Interviewer: A leucine in a target loop stands out at this site, with several binder side chains gathered around it. The target is a uracil-DNA glycosylase-like domain-containing protein, possibly just one domain of it.

Its sequence is: MTGRRPTPREREDARGRVIADLLPDPLRLLFVGINPSLWSGAVDAHYARPGNRFWPALHRAGLLPRVVDVSAGLAPADRVLLEHRGIGMTNLVARATARGDEVTPEELRAGVDRLAALVERRRPTVVAFAGITTYRIAFGRKEVERGRQAEPWHGAVVHVLPNPSGLNAHDTVDSIGLAMRAAGADARLVPPMGGHLGGRPA

The starting minibinder, 85 residues long, is: DLDDLDVDELIAELKRRVEEGDDEGIAKLYIKAYKKAKSVEDLKKLLEIAGEVDSGEALEAKLKLEDEDDFEAYAEALRDFMNNN

The predicted pose of the binder on its target:
Amino acid sequence: MTGRRPTPREREDARGRVIADLLPDPLRLLFVGINPSLWSGAVDAHYARPGNRFWPALHRAGLLPRVVDVSAGLAPADRVLLEHRGIGMTNLVARATARGDEVTPEELRAGVDRLAALVERRRPTVVAFAGITTYRIAFGRKEVERGRQAEPWHGAVVHVLPNPSGLNAHDTVDSIGLAMRAAGADARLVPPMGGHLGGRPA
Amino acid sequence: DLDDLDVDELIAELKRRVEEGDDEGIAKLYIKAYKKAKSVEDLKKLLEIAGEVDSGEALEAKLKLEDEDDFEAYAEALRDFMNNN
């Protein structure tokens, strides 16, 4: 259902819906989440819940020329824009759930294996994990800091982003956008920030 | 005034906002409710709310708490959730 926000009933009915990966060719920058919310499932779009900072942060990062609003779905023109820039989106588990405990450890393990195979086959320049928890699940590491990671993964540069969720009290559209811009610079979609460009006023 | 609300009222307001898709300011409201939580039941409700907004992020916290019924264990898991975002 595109063009309007889903009702609570429509969101509940979206339980179990699979949201397809967005995987342009070439794939320059791949964003990875854990699994979609019911809102995202209801409108068949990644990061669709209102208040999620993902899309405003993409614009703030310079990765998109406008703020895309997907709370009612992803318009064909916006899909073309993402594909042209080589920006992709996937999750460890593709099905939408109402509650996190509906996702099993077996599904997560399979999702990690699938992601590894996807990254090896598609060779994105950058893989950017939406939140520390997503990265910890994918790599089984407890200690991790945000930002560019030292070790490449199947040839990809790895970034750990702040969680774009509205529950993240530590970040703003601006700070998430800065993190996304660093990933985008490594993906050669935008110029590097700060000292590499002679500095910008704060 | 949100500062005058008790934990049950804060949780009810969080639930209302999340149900309506009105996530503006919910992080601050969530922190207020967490700080006023007085029981495992309060913390379980907060974990469920987190799962509705970002089901994947709440999953790690719930998995750590399997078979736990201890207030401090839940409090630590939610604190880790809020700090890791």

How do they meet?

Designer: That leucine, Leu167, lies against binder Ile26, Ala27, Tyr30, Val53 and Phe81. Binder Asp23 pairs with target Arg49, while helix 4 runs past target Asn35, Val103 and Thr133. Every structure here is predicted, and every outcome comes from comparing computed interfaces, not from measurement. Each mutant is made from the best design so far, the template, and judged against it.

Interviewer: What do V53E and G56T do?

Designer: They give a poorer predicted binder, with no reliable pose. Binder Val53, in helix 3, rests on target Leu167, an awkward neighbour for a carboxylate. Binder Gly56, in helix 4, skims target Ile34, Asn35 and Thr133, where threonine may not fit. Either could be responsible.

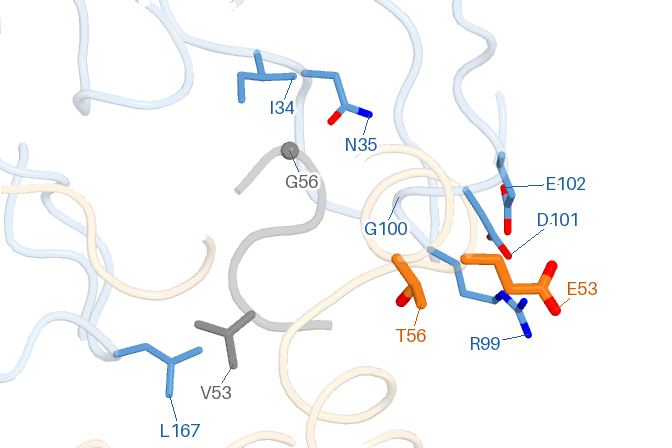
V53E and G56T overlaid on the template pose near target Ile34, Asn35 and Leu167, with old side chains gray, new ones orange and target residues blue. Here and below, any dashes link polar atoms that lie close in one sampled model; the description keeps to bonds found in a majority of the models.

Interviewer: And D23Y with E60H?

Designer: This mutant is less likely to bind, by the model. It loses the loop carboxylate that pairs with target Arg49 and the helix 4 glutamate that hydrogen-bonds to target Thr133. The rings may be poor substitutes, though their placement is uncertain.

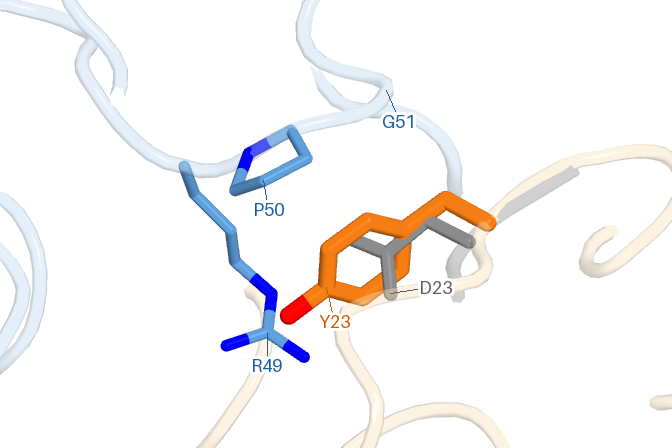
D23Y overlaid on the template pose beside target Arg49, Pro50 and Gly51.

Interviewer: What about K62Y?

Designer: It is predicted to be deleterious. Binder Lys62, in helix 4, lies against target Asp101. A flexible, positive side chain probably suits that acid better than tyrosine, but there is no dependable pose to confirm it.

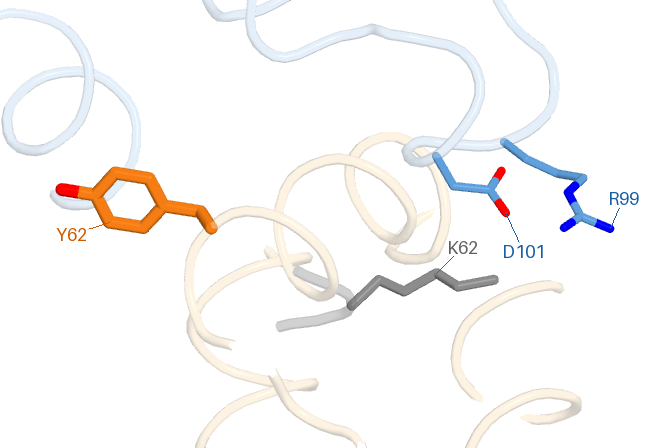
K62Y overlaid on the template pose near target Arg99 and Asp101.

Interviewer: And D23F together with K62Y?

Designer: The pair is inferior by the score, and cannot be placed with confidence. Phenylalanine cannot form the salt bridge to target Arg49, but K62Y is unfavorable alone, so the effect of D23F is unresolved.

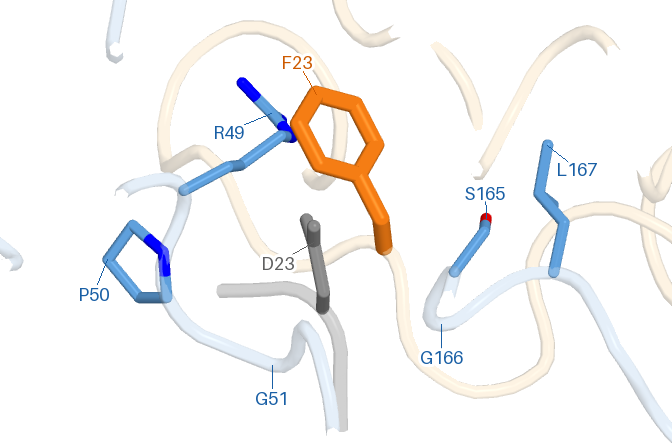
D23F overlaid on the template pose near target Arg49, Pro50 and Leu167.

Interviewer: How does A50F fare?

Designer: It is predicted to bind more weakly. Binder Ala50, in helix 3, only grazes target Leu167. A large ring might crowd the side chains already around that leucine, although the mutant's pose is unsettled.

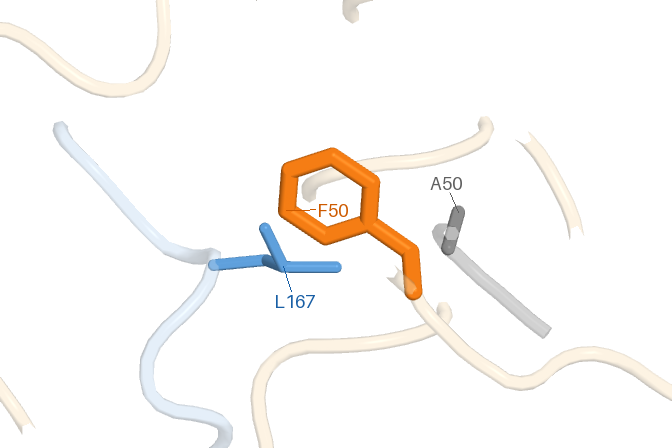
A50F overlaid on the template pose beside target Leu167.

Interviewer: What of G56A and N84D?

Designer: That is a poorer predicted binder, with no trustworthy placement. Alanine adds a methyl where helix 4 approaches the target. Binder Asn84, in helix 5, brushes target Arg136, so aspartate looks plausible there, but its own effect cannot be separated.

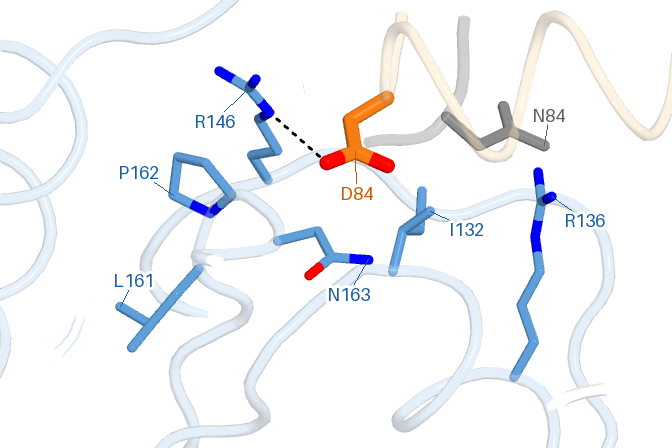
N84D with target Ile132, Arg136 and Arg146.

Interviewer: And V18H with N83S?

Designer: By the model, binding is less likely. Binder Val18, in helix 1, makes a backbone hydrogen bond to target Arg49, and binder Asn83, in helix 5, lightly meets target His170. Without a credible mutant pose, those contacts leave the result unexplained.

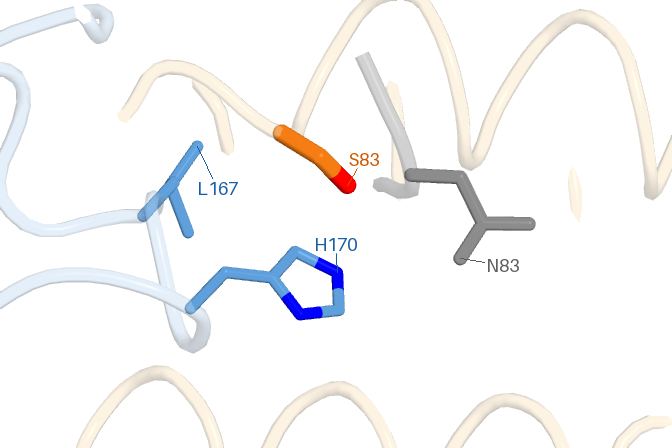
N83S overlaid on the template pose near target Leu167 and His170.

Interviewer: What do G25D and S55P do?

Designer: They give a better predicted binder, which becomes the template. Binder position 25, in a loop, has no stable target contact either way. At the start of helix 4, Ser55 hydrogen-bonds to target Asn35, whereas Pro55 rests on target Ser37. Proline often suits a helix's first turn, though neither mutation is tested alone. Elsewhere, binder Asp23 trades its salt bridge for a bond to the backbone of target Gly51, and binder Val53 and Asn83 engage target Arg49 and His170, respectively.

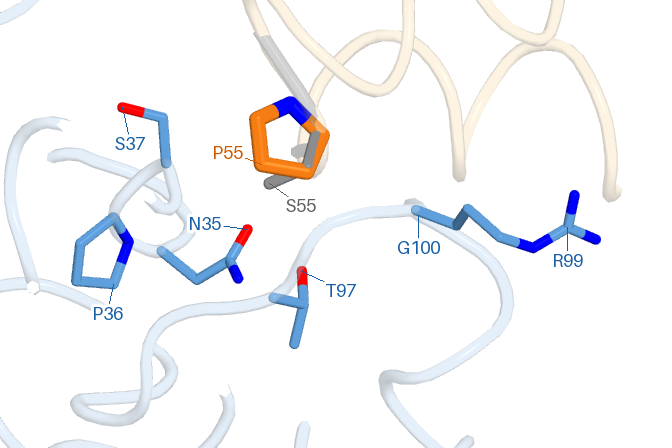
S55P with target Asn35, Pro36 and Ser37.

Interviewer: How about V18T and F81N?

Designer: This mutant is far less likely to bind, by the model, and its pose is uncertain. Threonine can in principle keep the backbone bond to target Arg49. Asparagine removes the helix 5 ring that covers target Leu167, a plausible cost, though the mutations are not separated.

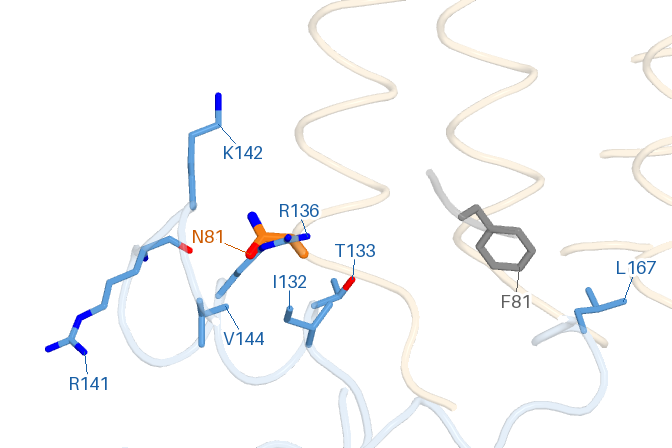
F81N overlaid on the template pose with target Ile132, Thr133 and Leu167.

Interviewer: And E19Q with G56A?

Designer: Predicted binding is much weaker. In helix 1, Gln19 keeps the backbone bond that Glu19 makes to target Arg11. Binder Gly56 has a backbone bond to target Asn35 in this template; Ala56 instead presses on target Ile34, and binder Pro55 leaves target Ser37. Every mutant enlarging position 56 loses, suggesting little room, but each carries another mutation.

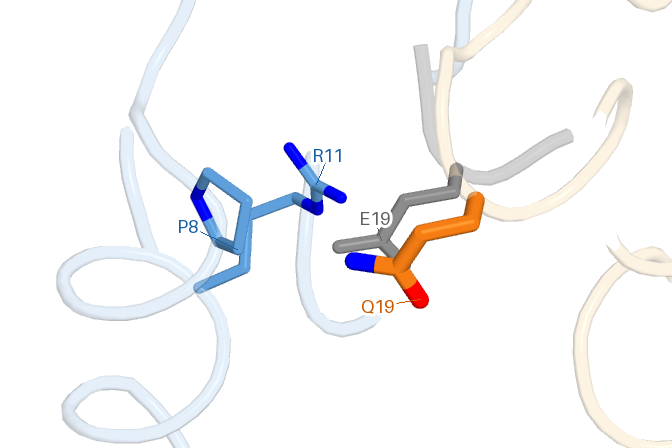
E19Q with target Pro8 and Arg11.

Interviewer: What does V53M do?

Designer: It is predicted to be deleterious. Methionine touches target Arg49 and Leu167 just as valine does, but binder Ile26 loses target Gly166 and binder Leu59 loses target Leu108. The longer chain may nudge the surfaces apart.

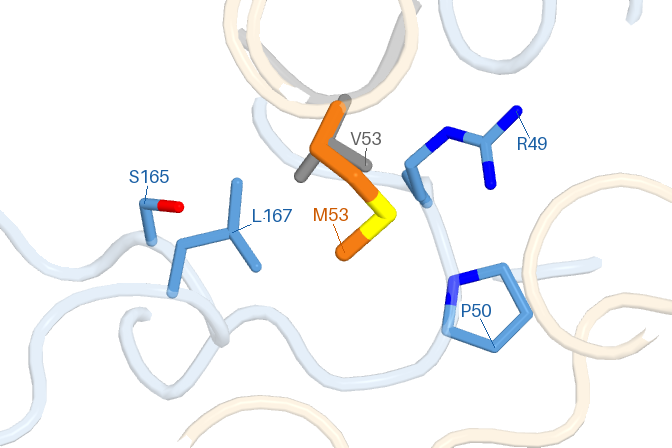
V53M with target Arg49, Pro50 and Leu167.

Interviewer: And V53H with E57M?

Designer: The mutant is inferior by the score. Binder His53 keeps valine's partners, adds a hydrogen bond to target Arg49 and reaches target Gly166. In helix 4, Met57 exchanges glutamate's bond to target Thr133 for contact with target Asn163. Binder Asp23 also regains its salt bridge, so the contacts do not readily explain the decline.

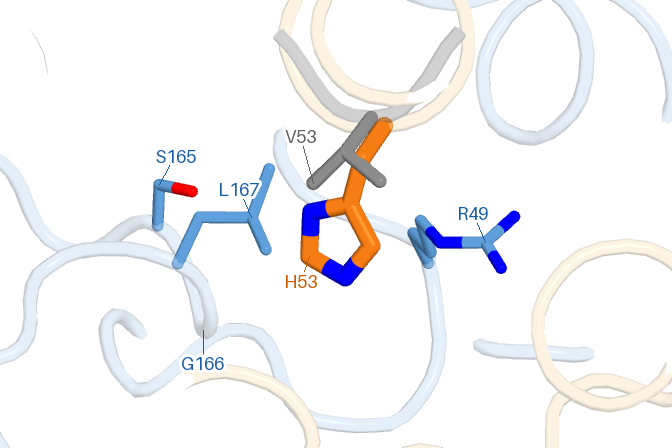
V53H with target Arg49, Gly166 and Leu167.

Interviewer: What about E52K and N85D?

Designer: They make a far poorer predicted binder. Binder Glu52, in helix 3, forms a salt bridge with target Arg49; lysine only grazes that arginine and brings a like charge, a plausible penalty. Binder residue 85 just brushes target Ile132 before and after, but its new charge could also contribute.

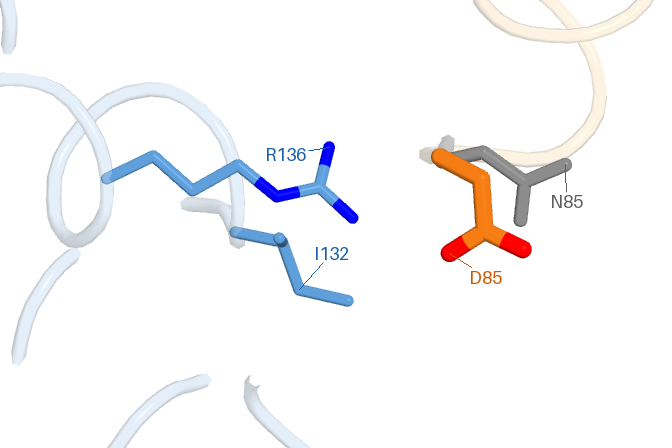
N85D with target Ile132 and Arg136.

Interviewer: How does E57F fare?

Designer: It is predicted to bind much more tightly, and joins the template. Binder residue 57 gives up its hydrogen bond to target Thr133 and lays a ring against target Asn163. Binder Asp23 recovers its salt bridge and Pro55 meets target Asn35, although binder Ile26 leaves target Leu167. A broad nonpolar face may fill this space better than a carboxylate. Methionine reaches the same asparagine, but V53H clouds that comparison.

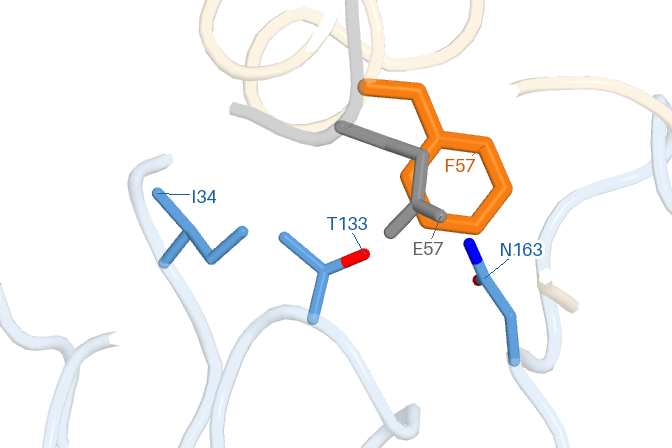
E57F with target Ile34, Thr133 and Asn163.

Interviewer: And E20N with D54F?

Designer: Together they are predicted to be strongly deleterious. In helix 1, Asn20 gains a backbone bond to target Arg5, where Glu20 has no lasting contact. Binder Phe54 spreads over target Asn163, Ser165, Leu167 and Asn168, but loses aspartate's hydrogen bond to Asn163. This largely polar target loop may need a polar partner, though E20N could share the blame.

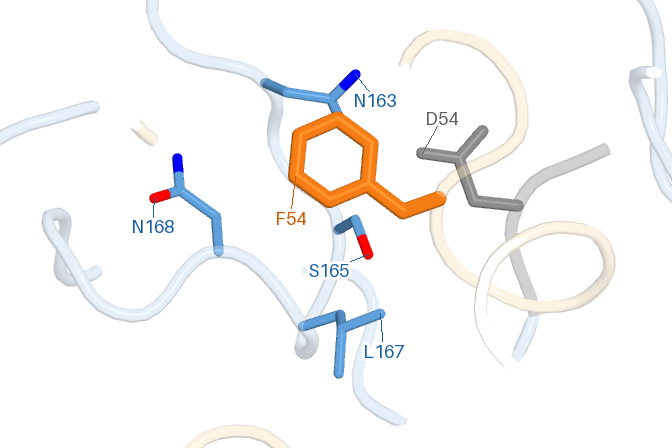
D54F with target Asn163, Ser165, Leu167 and Asn168.

Interviewer: What do D1S and L59I do?

Designer: This mutant is superior by the score, and both mutations are kept. Binder residue 1 has no consistent target contact in either form. In helix 4, Ile59 retains leucine's contacts with target Val103 and Leu108 but drops Gly100, while binder Ala58 gains target Arg99. The different branching may seat the helix better, although it is not tested alone.

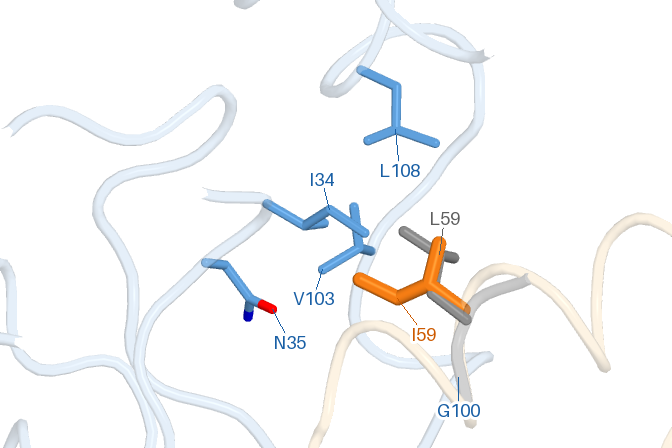
L59I with target Gly100, Val103 and Leu108.

Interviewer: Which design is best overall?

Designer: The one carrying D1S, G25D, S55P, E57F and L59I. It is a far better predicted binder than the start, with a confidently modelled interface in which binder Phe57 now lies against target Leu167.

Its sequence is: SLDDLDVDELIAELKRRVEEGDDEDIAKLYIKAYKKAKSVEDLKKLLEIAGEVDPGFAIEAKLKLEDEDDFEAYAEALRDFMNNN

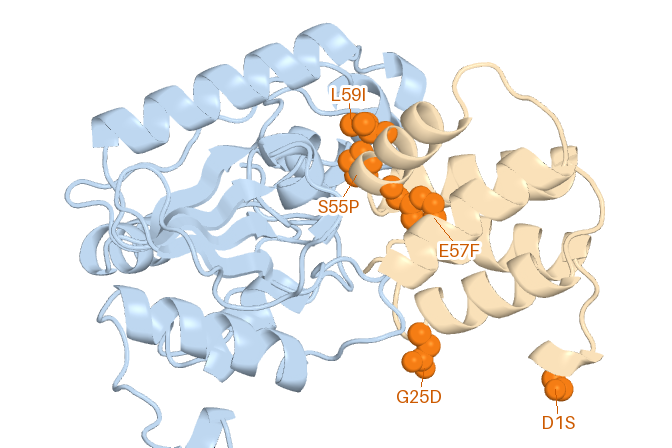
The whole final complex, with the target pale blue, the binder pale orange and side chains that differ from the start as orange spheres.

Interviewer: So what does this target want from a binder?

Designer: The predictions favor a nonpolar collar around target Leu167, made of binder Ala27, Tyr30, a compact Val53 and an aromatic Phe57, the clearest single gain. Along helix 4, they favor Pro55 against target Asn35 and Ser37, a branched hydrophobe at 59 against target Val103 and Leu108, Glu60 bonded to target Thr133, and Lys62 beside target Asp101. The favored designs also keep acids at binder positions 23 and 52 near target Arg49, and at 54 for target Asn163 and Ser165.

They disfavor phenylalanine at binder position 50, methionine at 53 and tyrosine at 62. Less certainly, since the evidence comes from paired mutations, they argue against enlarging Gly56, making Phe81 polar, or removing those acids.